User: The target is a nucleotidyltransferase domain-containing protein from Clostridia.

Target sequence: MKSNVEYELDFDLREEIREIKNLISKHIINSEVYLFGSVSKGQYSKNSDIDILVLIDDEKSLRELRNLRHFLEDEIECLRLNREVDIKLYTKNRFLDISSHPSFEQAILKDLVDIRSW

Starting nanobody, numbered sequentially: EVQLVESGGGLVQPGGSLRLSCAASGFLFGFLDSIHWVRRAPGKGEELVARLNLANGATYYADSVKGRFTISADISKNTAYLQMNSLRVEDTAVYYCARGLIWDSDDYDRGSFAHWGQGTLVTVSS

The predicted pose of the binder on its target:
């Protein structure tokens, strides 16, 4: 898991990511929040999406997860960021299960950057 | 700014006990992390001593320490521990704390871990 990405990003982008992380952490206590995708790899353009993975402890139904994800998306929209934000939201156990097999979730594991301390 | 800081090393007699601590700063231990203790004895290579999977609590111990050492973590304090009991002269080494990912192999090559501490010296001698 990469740890120095925060200091390698453009200032504006880093600040947008921090705003997203703070918003998520405010609404979901004890969530783990990760950056992934082209931004986490330092391979981004001005129009690249900000890809965020959120892992939560609480057991929730698929419907509750969808409702929570939509709520977060609406709240993030209010931040008026320059970039599109893509939220992937899972319980920790479900993410572990899916990522243990060939999947999109497995493919992103090596790119994850824990941003909770940004 | 990202750091792992080991402490708790020192001089102890054979049969004694020590508890090593590894405090993380600049980042938080998370669900997807594994915590490793690696040691380097004088004139020898590095040996993976213990590993803790934070997702499921699974542990690994080298045969040389199994039954004597216990790895643990207190996430609320962002700190990992190695309890070392029944210490032997051959346990003398510098002990390092390292952070990896839960799906990494049991790779104990220092270059494979993203974060390493500075080490703490444990000397077992009468």
């Amino acid at each position: 898991m990469k740890s120095n990405v925060e200091y390698e990003l453009d200032f504006d982008l880093r600040e947008e990511i921090r705003e997203i992380k703070n918003l998520i952490s405010k609404h979901i206590i004890n969530s783990e929040v990760y950056l992934f995708g082209s931004v986490s790899k330092g391979q981004y353009s001005k129009n690249s999406d900000i890809d965020i993975l959120v892992l939560i402890d609480d057991e929730k139904s698929l419907r509750e997860l969808r409702n929570l994800r939509h709520f977060l998306e609406d709240e993030i929209e209010c931040l008026r960021l320059n970039r599109e934000v893509d939220i992937k939201l899972y319980t920790k156990n479900r993410f572990l299960d899916i990522s243990s097999h060939p999947s999109f979730e497995q493919a992103i594991l090596k790119d994850l950057v824990d941003i909770r301390s940004w | 700014e990202v750091q792992l800081v080991e402490s708790g090393g020192g001089l102890v007699q054979p049969g004694g006990s020590l508890r090593l601590s590894c405090a993380a700063s600049g980042f938080l231990f998370g669900f997807l992390d594994s915590i490793h203790w690696v040691r380097r004895a004088p004139g020898k290579g590095e040996e993976l001593v213990a590993r803790l999977n934070l997702a499921n609590g699974a542990t690994y111990y080298a045969d040389s320490v199994k039954g004597r050492f216990t790895i643990s973590a207190d996430i609320s304090k962002n700190t990992a521990y190695l309890q070392m009991n029944s210490l032997r002269v051959e346990d003398t080494a510098v002990y390092y704390c390292a952070r990896g990912l839960i799906w990494d192999s049991d790779d104990y090559d220092r270059g494979s871990f993203a974060h390493w501490g500075q080490g703490t010296l444990v000397t077992v001698s009468s």

Reply: All the structures and binding outcomes here are computed predictions, not measurements.

User: What happens on mutating the nanobody's leucine 32 to arginine?

Reply: The modelled interaction gets much weaker, so the starting design remains the parent. In CDR1, Leu32 rests against the target's Tyr34, Leu55 and Phe95, whereas the mutant cannot be placed reliably on the target. This hydrophobic patch probably offers too little to compensate for burying a charge.

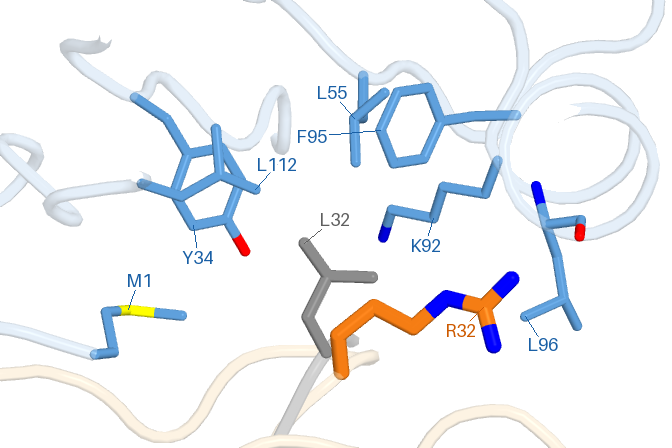
Leucine 32 to arginine is overlaid on the parent's pose, with the old side chain gray, the new one orange, and target residues including Tyr34, Leu55 and Phe95 blue. These views use one predicted model apiece and draw its polar contacts as dashes; some don't hold up in repeat predictions, and the text doesn't count them.

User: What about phenylalanine 27 to methionine, in the same loop?

Reply: The modelled interaction stays about the same, and the parent is kept. Either side chain only grazes the target's Ser117, which suggests that the aromatic ring contributes little to the interface.

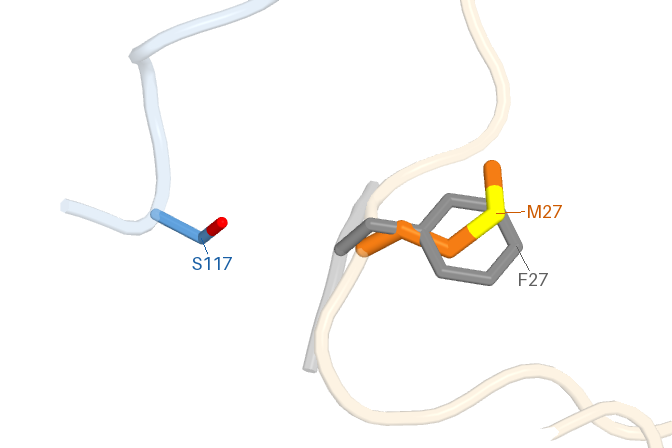
Phenylalanine 27 to methionine is shown beside target Ser117.

User: How does a mutant fare with leucine 28 to glutamate, aspartate 33 to methionine, tryptophan 103 to threonine and histidine 115 to glutamine?

Reply: Its modelled interaction is weaker, and it is set aside. In the parent, Leu28 lies against target Arg116 and makes a backbone hydrogen bond to it, while Asp33 brushes target Met1. In CDR3, Trp103 leans on target Leu109, and His115 hydrogen-bonds to target Ser3. The mutant's placement is uncertain, and the loss cannot be assigned to any one mutation.

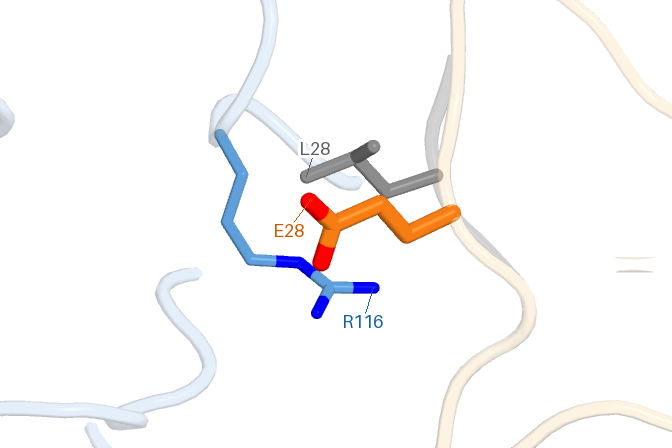
Leucine 28 to glutamate appears with target Arg116.

User: And arginine 99 to lysine, in CDR3?

Reply: This strengthens the modelled interaction, and the mutant becomes the parent. Arg99 lightly touches the target's Met1 and Asp114; Lys99 keeps only the touch on Met1. Lysine preserves the positive charge with a smaller end group, but these faint contacts do not explain the gain.

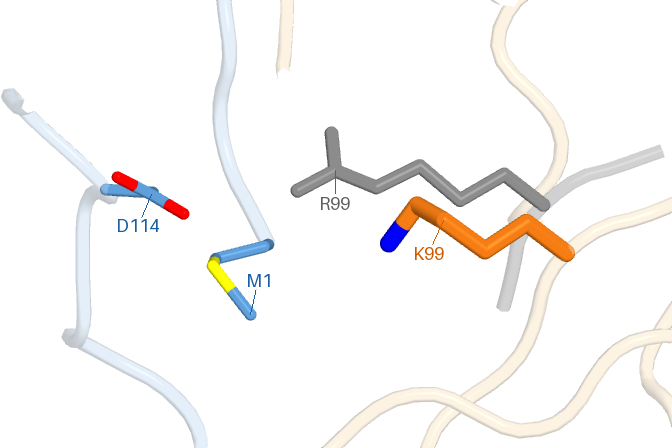
Arginine 99 to lysine is drawn with target Met1 and Asp114.

User: What comes of pairing tryptophan 103 to threonine with alanine 114 to aspartate?

Reply: The modelled interaction gets stronger, and both mutations are carried forward. Thr103 gives up tryptophan's packing against target Leu109, while the binder's Asp114 just reaches target Lys2, where alanine has no lasting contact. The nanobody also shifts on the target. That repositioning, or attraction between aspartate and lysine, could help, but neither mutation is isolated.

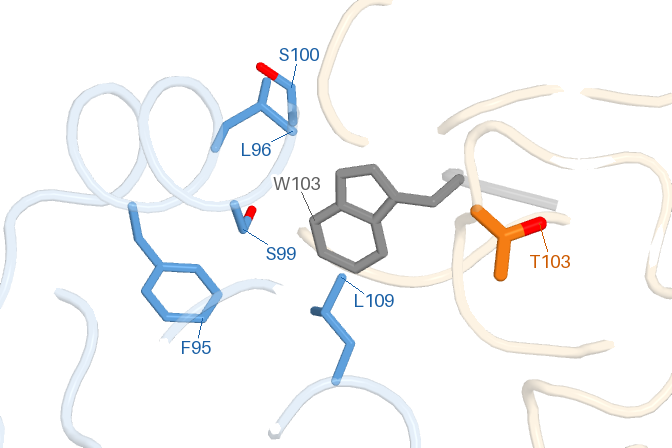
Tryptophan 103 to threonine is shown among target Phe95, Leu96, Ser99, Ser100 and Leu109.

User: Suppose threonine 103 to tryptophan comes with glycine 111 to aspartate?

Reply: The modelled interaction weakens, so the parent keeps Thr103 and Gly111. Neither CDR3 position holds a steady contact with the target before or after, leaving the loss unexplained. Restoring tryptophan does not restore its earlier packing here.

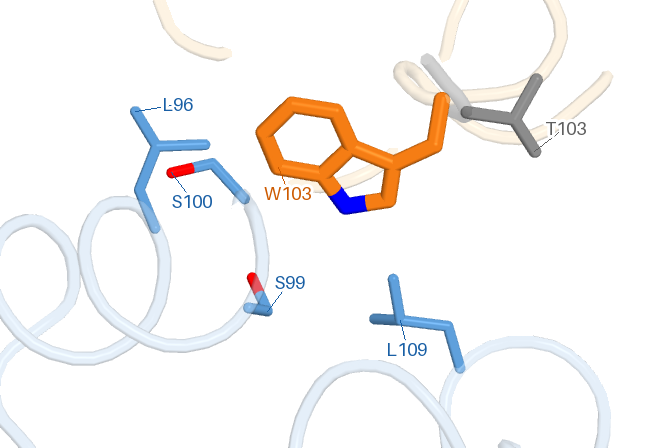
Threonine 103 to tryptophan appears with target Leu96, Ser99, Ser100 and Leu109.

User: What does leucine 101 to glycine do?

Reply: It leaves the modelled interaction essentially unchanged and is not adopted. In this parent, CDR3's Leu101 only skims the target's Leu109 and Leu112. Glycine loses those touches, which are apparently too slight to matter much.

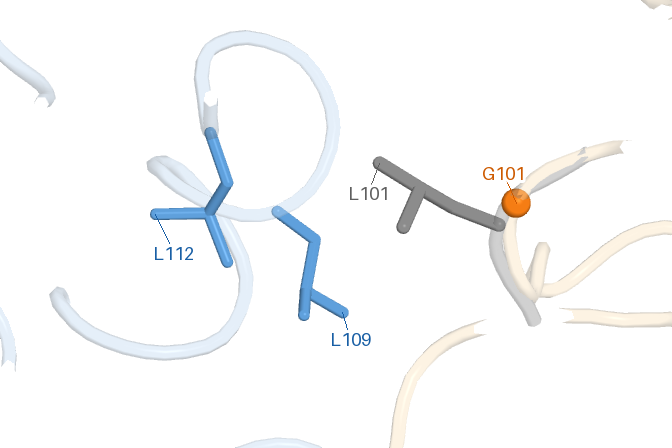
Leucine 101 to glycine is drawn beside target Leu109 and Leu112.

User: How about leucine 54 to proline, leucine 101 to asparagine, threonine 103 to tryptophan and aspartate 114 to glutamate?

Reply: Together they weaken the modelled interaction, and the parent stands. Trp103 does settle against target Leu109 and Lys110, and Glu114 against target Met1. Asn101 brushes that methionine instead of the target's leucines, while position 54 in CDR2 makes no stable contact either way. The added packing does not account for a loss; proline might strain its loop, but that is conjecture.

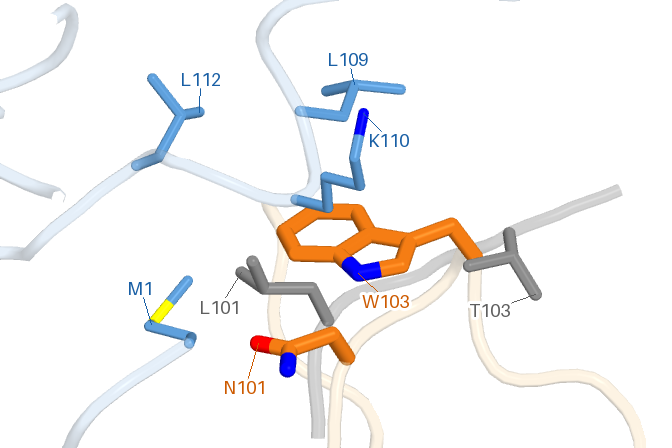
Threonine 103 to tryptophan and leucine 101 to asparagine are shown with target Met1, Leu109, Lys110 and Leu112.

User: What follows from glycine 30 to asparagine, leucine 101 to isoleucine, aspartate 104 to lysine and serine 112 to valine?

Reply: A far weaker modelled interaction, so none is kept. The parent's contacts here are light: Gly30 with target Glu32 and Arg116, Leu101 with target Leu109 and Leu112, and Asp104 with target Gln106. Its Ser112 has no persistent partner. No dependable arrangement emerges for the mutant. CDR1 may need glycine's backbone freedom, or the charge reversal at 104 may be costly.

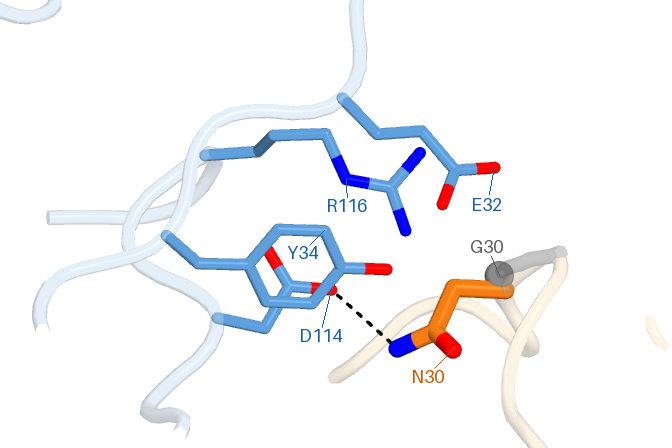
Glycine 30 to asparagine appears with target Glu32, Tyr34, Asp114 and Arg116.

User: And phenylalanine 31 to tyrosine with phenylalanine 113 to valine?

Reply: The modelled interaction becomes much weaker, leaving the parent in place. Its Phe31 nestles against target Lys92 and Leu96 and forms a backbone hydrogen bond to target Glu32, while Phe113 has no regular target contact. How the mutant sits is unclear. Tyrosine's extra hydroxyl may fit poorly, although valine could also alter the shape of CDR3.

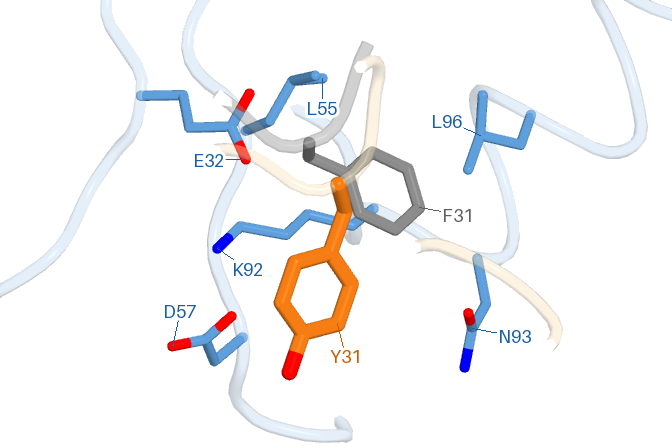
Phenylalanine 31 to tyrosine is shown among target residues including Glu32, Lys92 and Leu96.

User: What about phenylalanine 27 to valine, glycine 30 to asparagine, arginine 110 to isoleucine and phenylalanine 113 to tyrosine?

Reply: These greatly weaken the modelled interaction and are dropped. The parent's Phe27 grazes target Ser117, and its Gly30 grazes target Glu32 and Arg116; the two CDR3 residues have no consistent contact. The mutant has no trustworthy placement. Asn30 now appears in two large losses, which casts suspicion on it without isolating it.

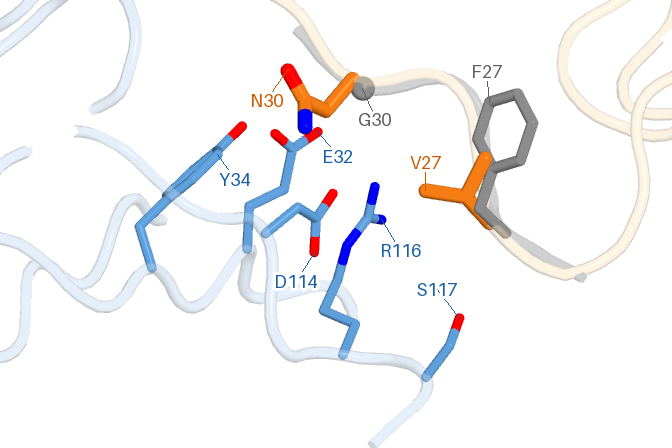
Glycine 30 to asparagine and phenylalanine 27 to valine are overlaid on the parent's pose, near target Glu32, Arg116 and Ser117.

User: How does the nanobody respond to serine 34 to valine, asparagine 53 to threonine, threonine 103 to tryptophan and phenylalanine 113 to leucine?

Reply: Its modelled interaction gets stronger, making this the new parent. Unlike threonine, Trp103 now lies against the target's Leu96, Ser99 and Ser100 and hydrogen-bonds to Ser99. Its neighbours engage too, Leu101 with target Leu109 and Ile102 with target Leu96. Tryptophan's broad ring and hydrogen-bonding ability plausibly suit this partly polar surface. Binder positions 34, 53 and 113 have no steady contacts before or after, but since tryptophan also appears in mutants that fare worse, they may help position the loop.

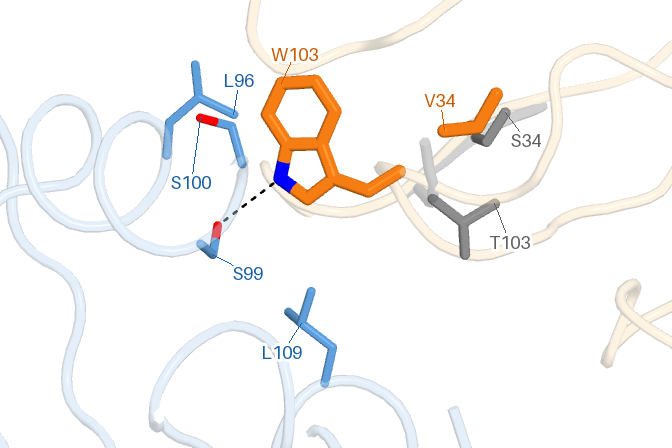
Threonine 103 to tryptophan and serine 34 to valine are drawn with target Leu96, Ser99, Ser100 and Leu109.

User: What does glycine 111 to aspartate do alone?

Reply: The modelled interaction holds roughly level, and Gly111 stays. Neither residue engages the target. This hints that tryptophan lies behind the earlier loss when paired with Asp111, though the parents differ.

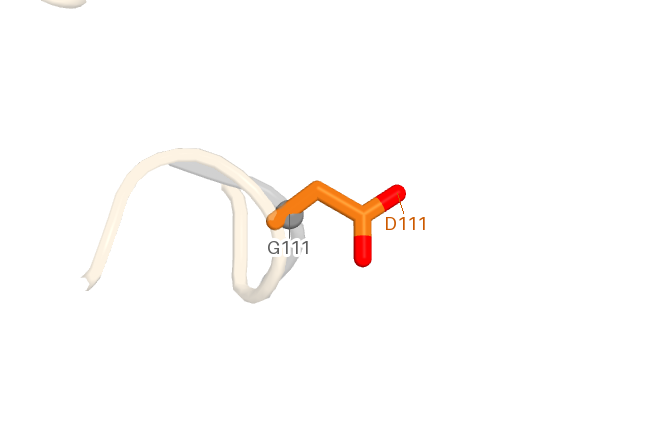
Glycine 111 to aspartate is shown with no target residue near enough to draw.

User: Suppose CDR1 takes glycine 26 to aspartate, leucine 28 to arginine, glycine 30 to tyrosine and phenylalanine 31 to methionine?

Reply: The modelled interaction is far weaker, so the parent is retained. Both glycines touch the target only lightly, but Leu28 lies along target Arg116 and Phe31 against target Lys92 and Leu96. The mutant finds no convincing position. Repulsion between arginines, loss of the Phe31 ring and reduced backbone freedom could each contribute.

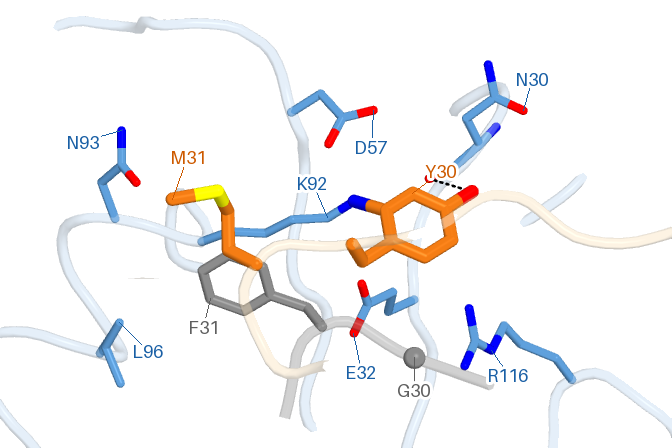
Phenylalanine 31 to methionine and glycine 30 to tyrosine appear with target residues including Glu32, Lys92, Leu96 and Arg116.

User: And leucine 28 to lysine, leucine 32 to valine, tryptophan 103 to serine and aspartate 114 to phenylalanine?

Reply: The modelled interaction weakens sharply, and none carries forward. Lys28 preserves the packing and backbone hydrogen bond with target Arg116. Val32 keeps target Tyr34 and Phe95 but trades Leu55 for Leu109 and Leu112, and Phe114 gains contact with target Lys2. Ser103, however, loses all of tryptophan's contacts, while Leu101 and Ile102 lose their packing too. That loosening of CDR3 is a plausible cause, though the mutations are not separated.

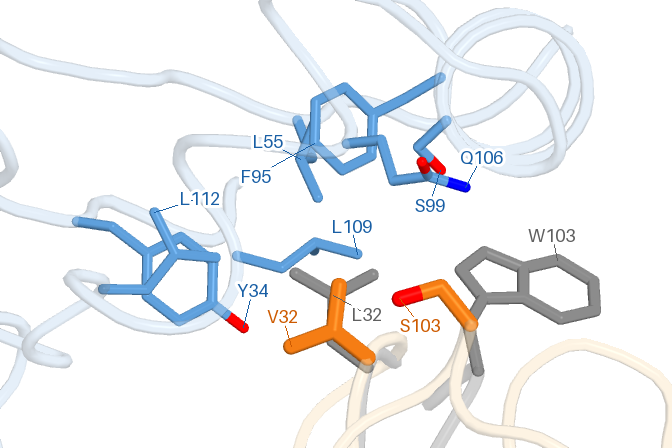
Leucine 32 to valine and tryptophan 103 to serine are shown with target residues including Tyr34, Leu55, Phe95, Ser99 and Leu109.

User: What about threonine 53 to glutamine, leucine 101 to valine, serine 105 to alanine and aspartate 109 to serine?

Reply: The modelled interaction grows stronger, and all four are kept. Val101 maintains leucine's contact with target Leu109, and Trp103 now rests on that residue as well. Binder positions 53, 105 and 109 have no lasting contact in either design. The smaller valine may make room for tryptophan, but the credit belongs to the set.

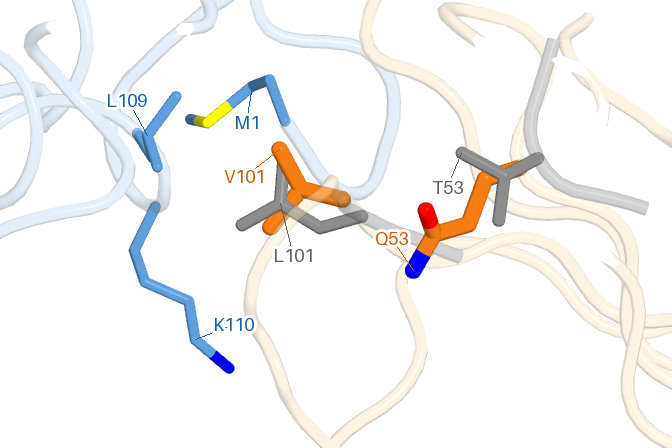
Leucine 101 to valine and threonine 53 to glutamine are drawn with target Met1, Leu109 and Lys110.

User: Which design is best overall?

Reply: This last mutant, whose modelled interaction is much stronger than the starting design's and whose interface is confidently predicted. It differs from the start by Val34, Gln53, Lys99, Val101, Ala105, Ser109, Leu113 and Asp114.

Final sequence: EVQLVESGGGLVQPGGSLRLSCAASGFLFGFLDVIHWVRRAPGKGEELVARLQLANGATYYADSVKGRFTISADISKNTAYLQMNSLRVEDTAVYYCAKGVIWDADDYSRGSLDHWGQGTLVTVSS

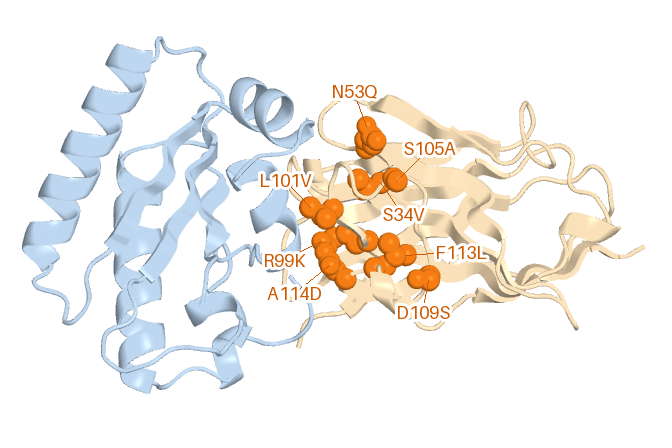
The whole final complex has the target in pale blue, the binder in pale orange and side chains that differ from the start as orange spheres.

User: What does this target want from a binder?

Reply: The predictions favor a largely hydrophobic grip from two loops. In CDR1, that means leucine at 32 against target Leu55 and Phe95, phenylalanine at 31 against target Lys92 and Leu96, and leucine at 28 along target Arg116. Backbone hydrogen bonds tie binder positions 28 and 29 to that arginine, and 31 to target Glu32.

In CDR3, they favor aliphatic side chains at 101 and 102 over target Leu109 and Leu96, with CDR2's Ala55 also meeting Leu96. Tryptophan suits 103 when the loop seats it against target Leu96, Ser99 and Ser100. Around these, the binder's Asp104 forms a salt bridge with target Lys110, and its Asp114 and His115 meet the target's N-terminus. Lysine is preferred to arginine at 99, for unclear reasons.

The predictions argue against arginine at binder position 32 and, less certainly because those mutations come in groups, against replacing Gly30 or Phe31 or shrinking a well-seated Trp103.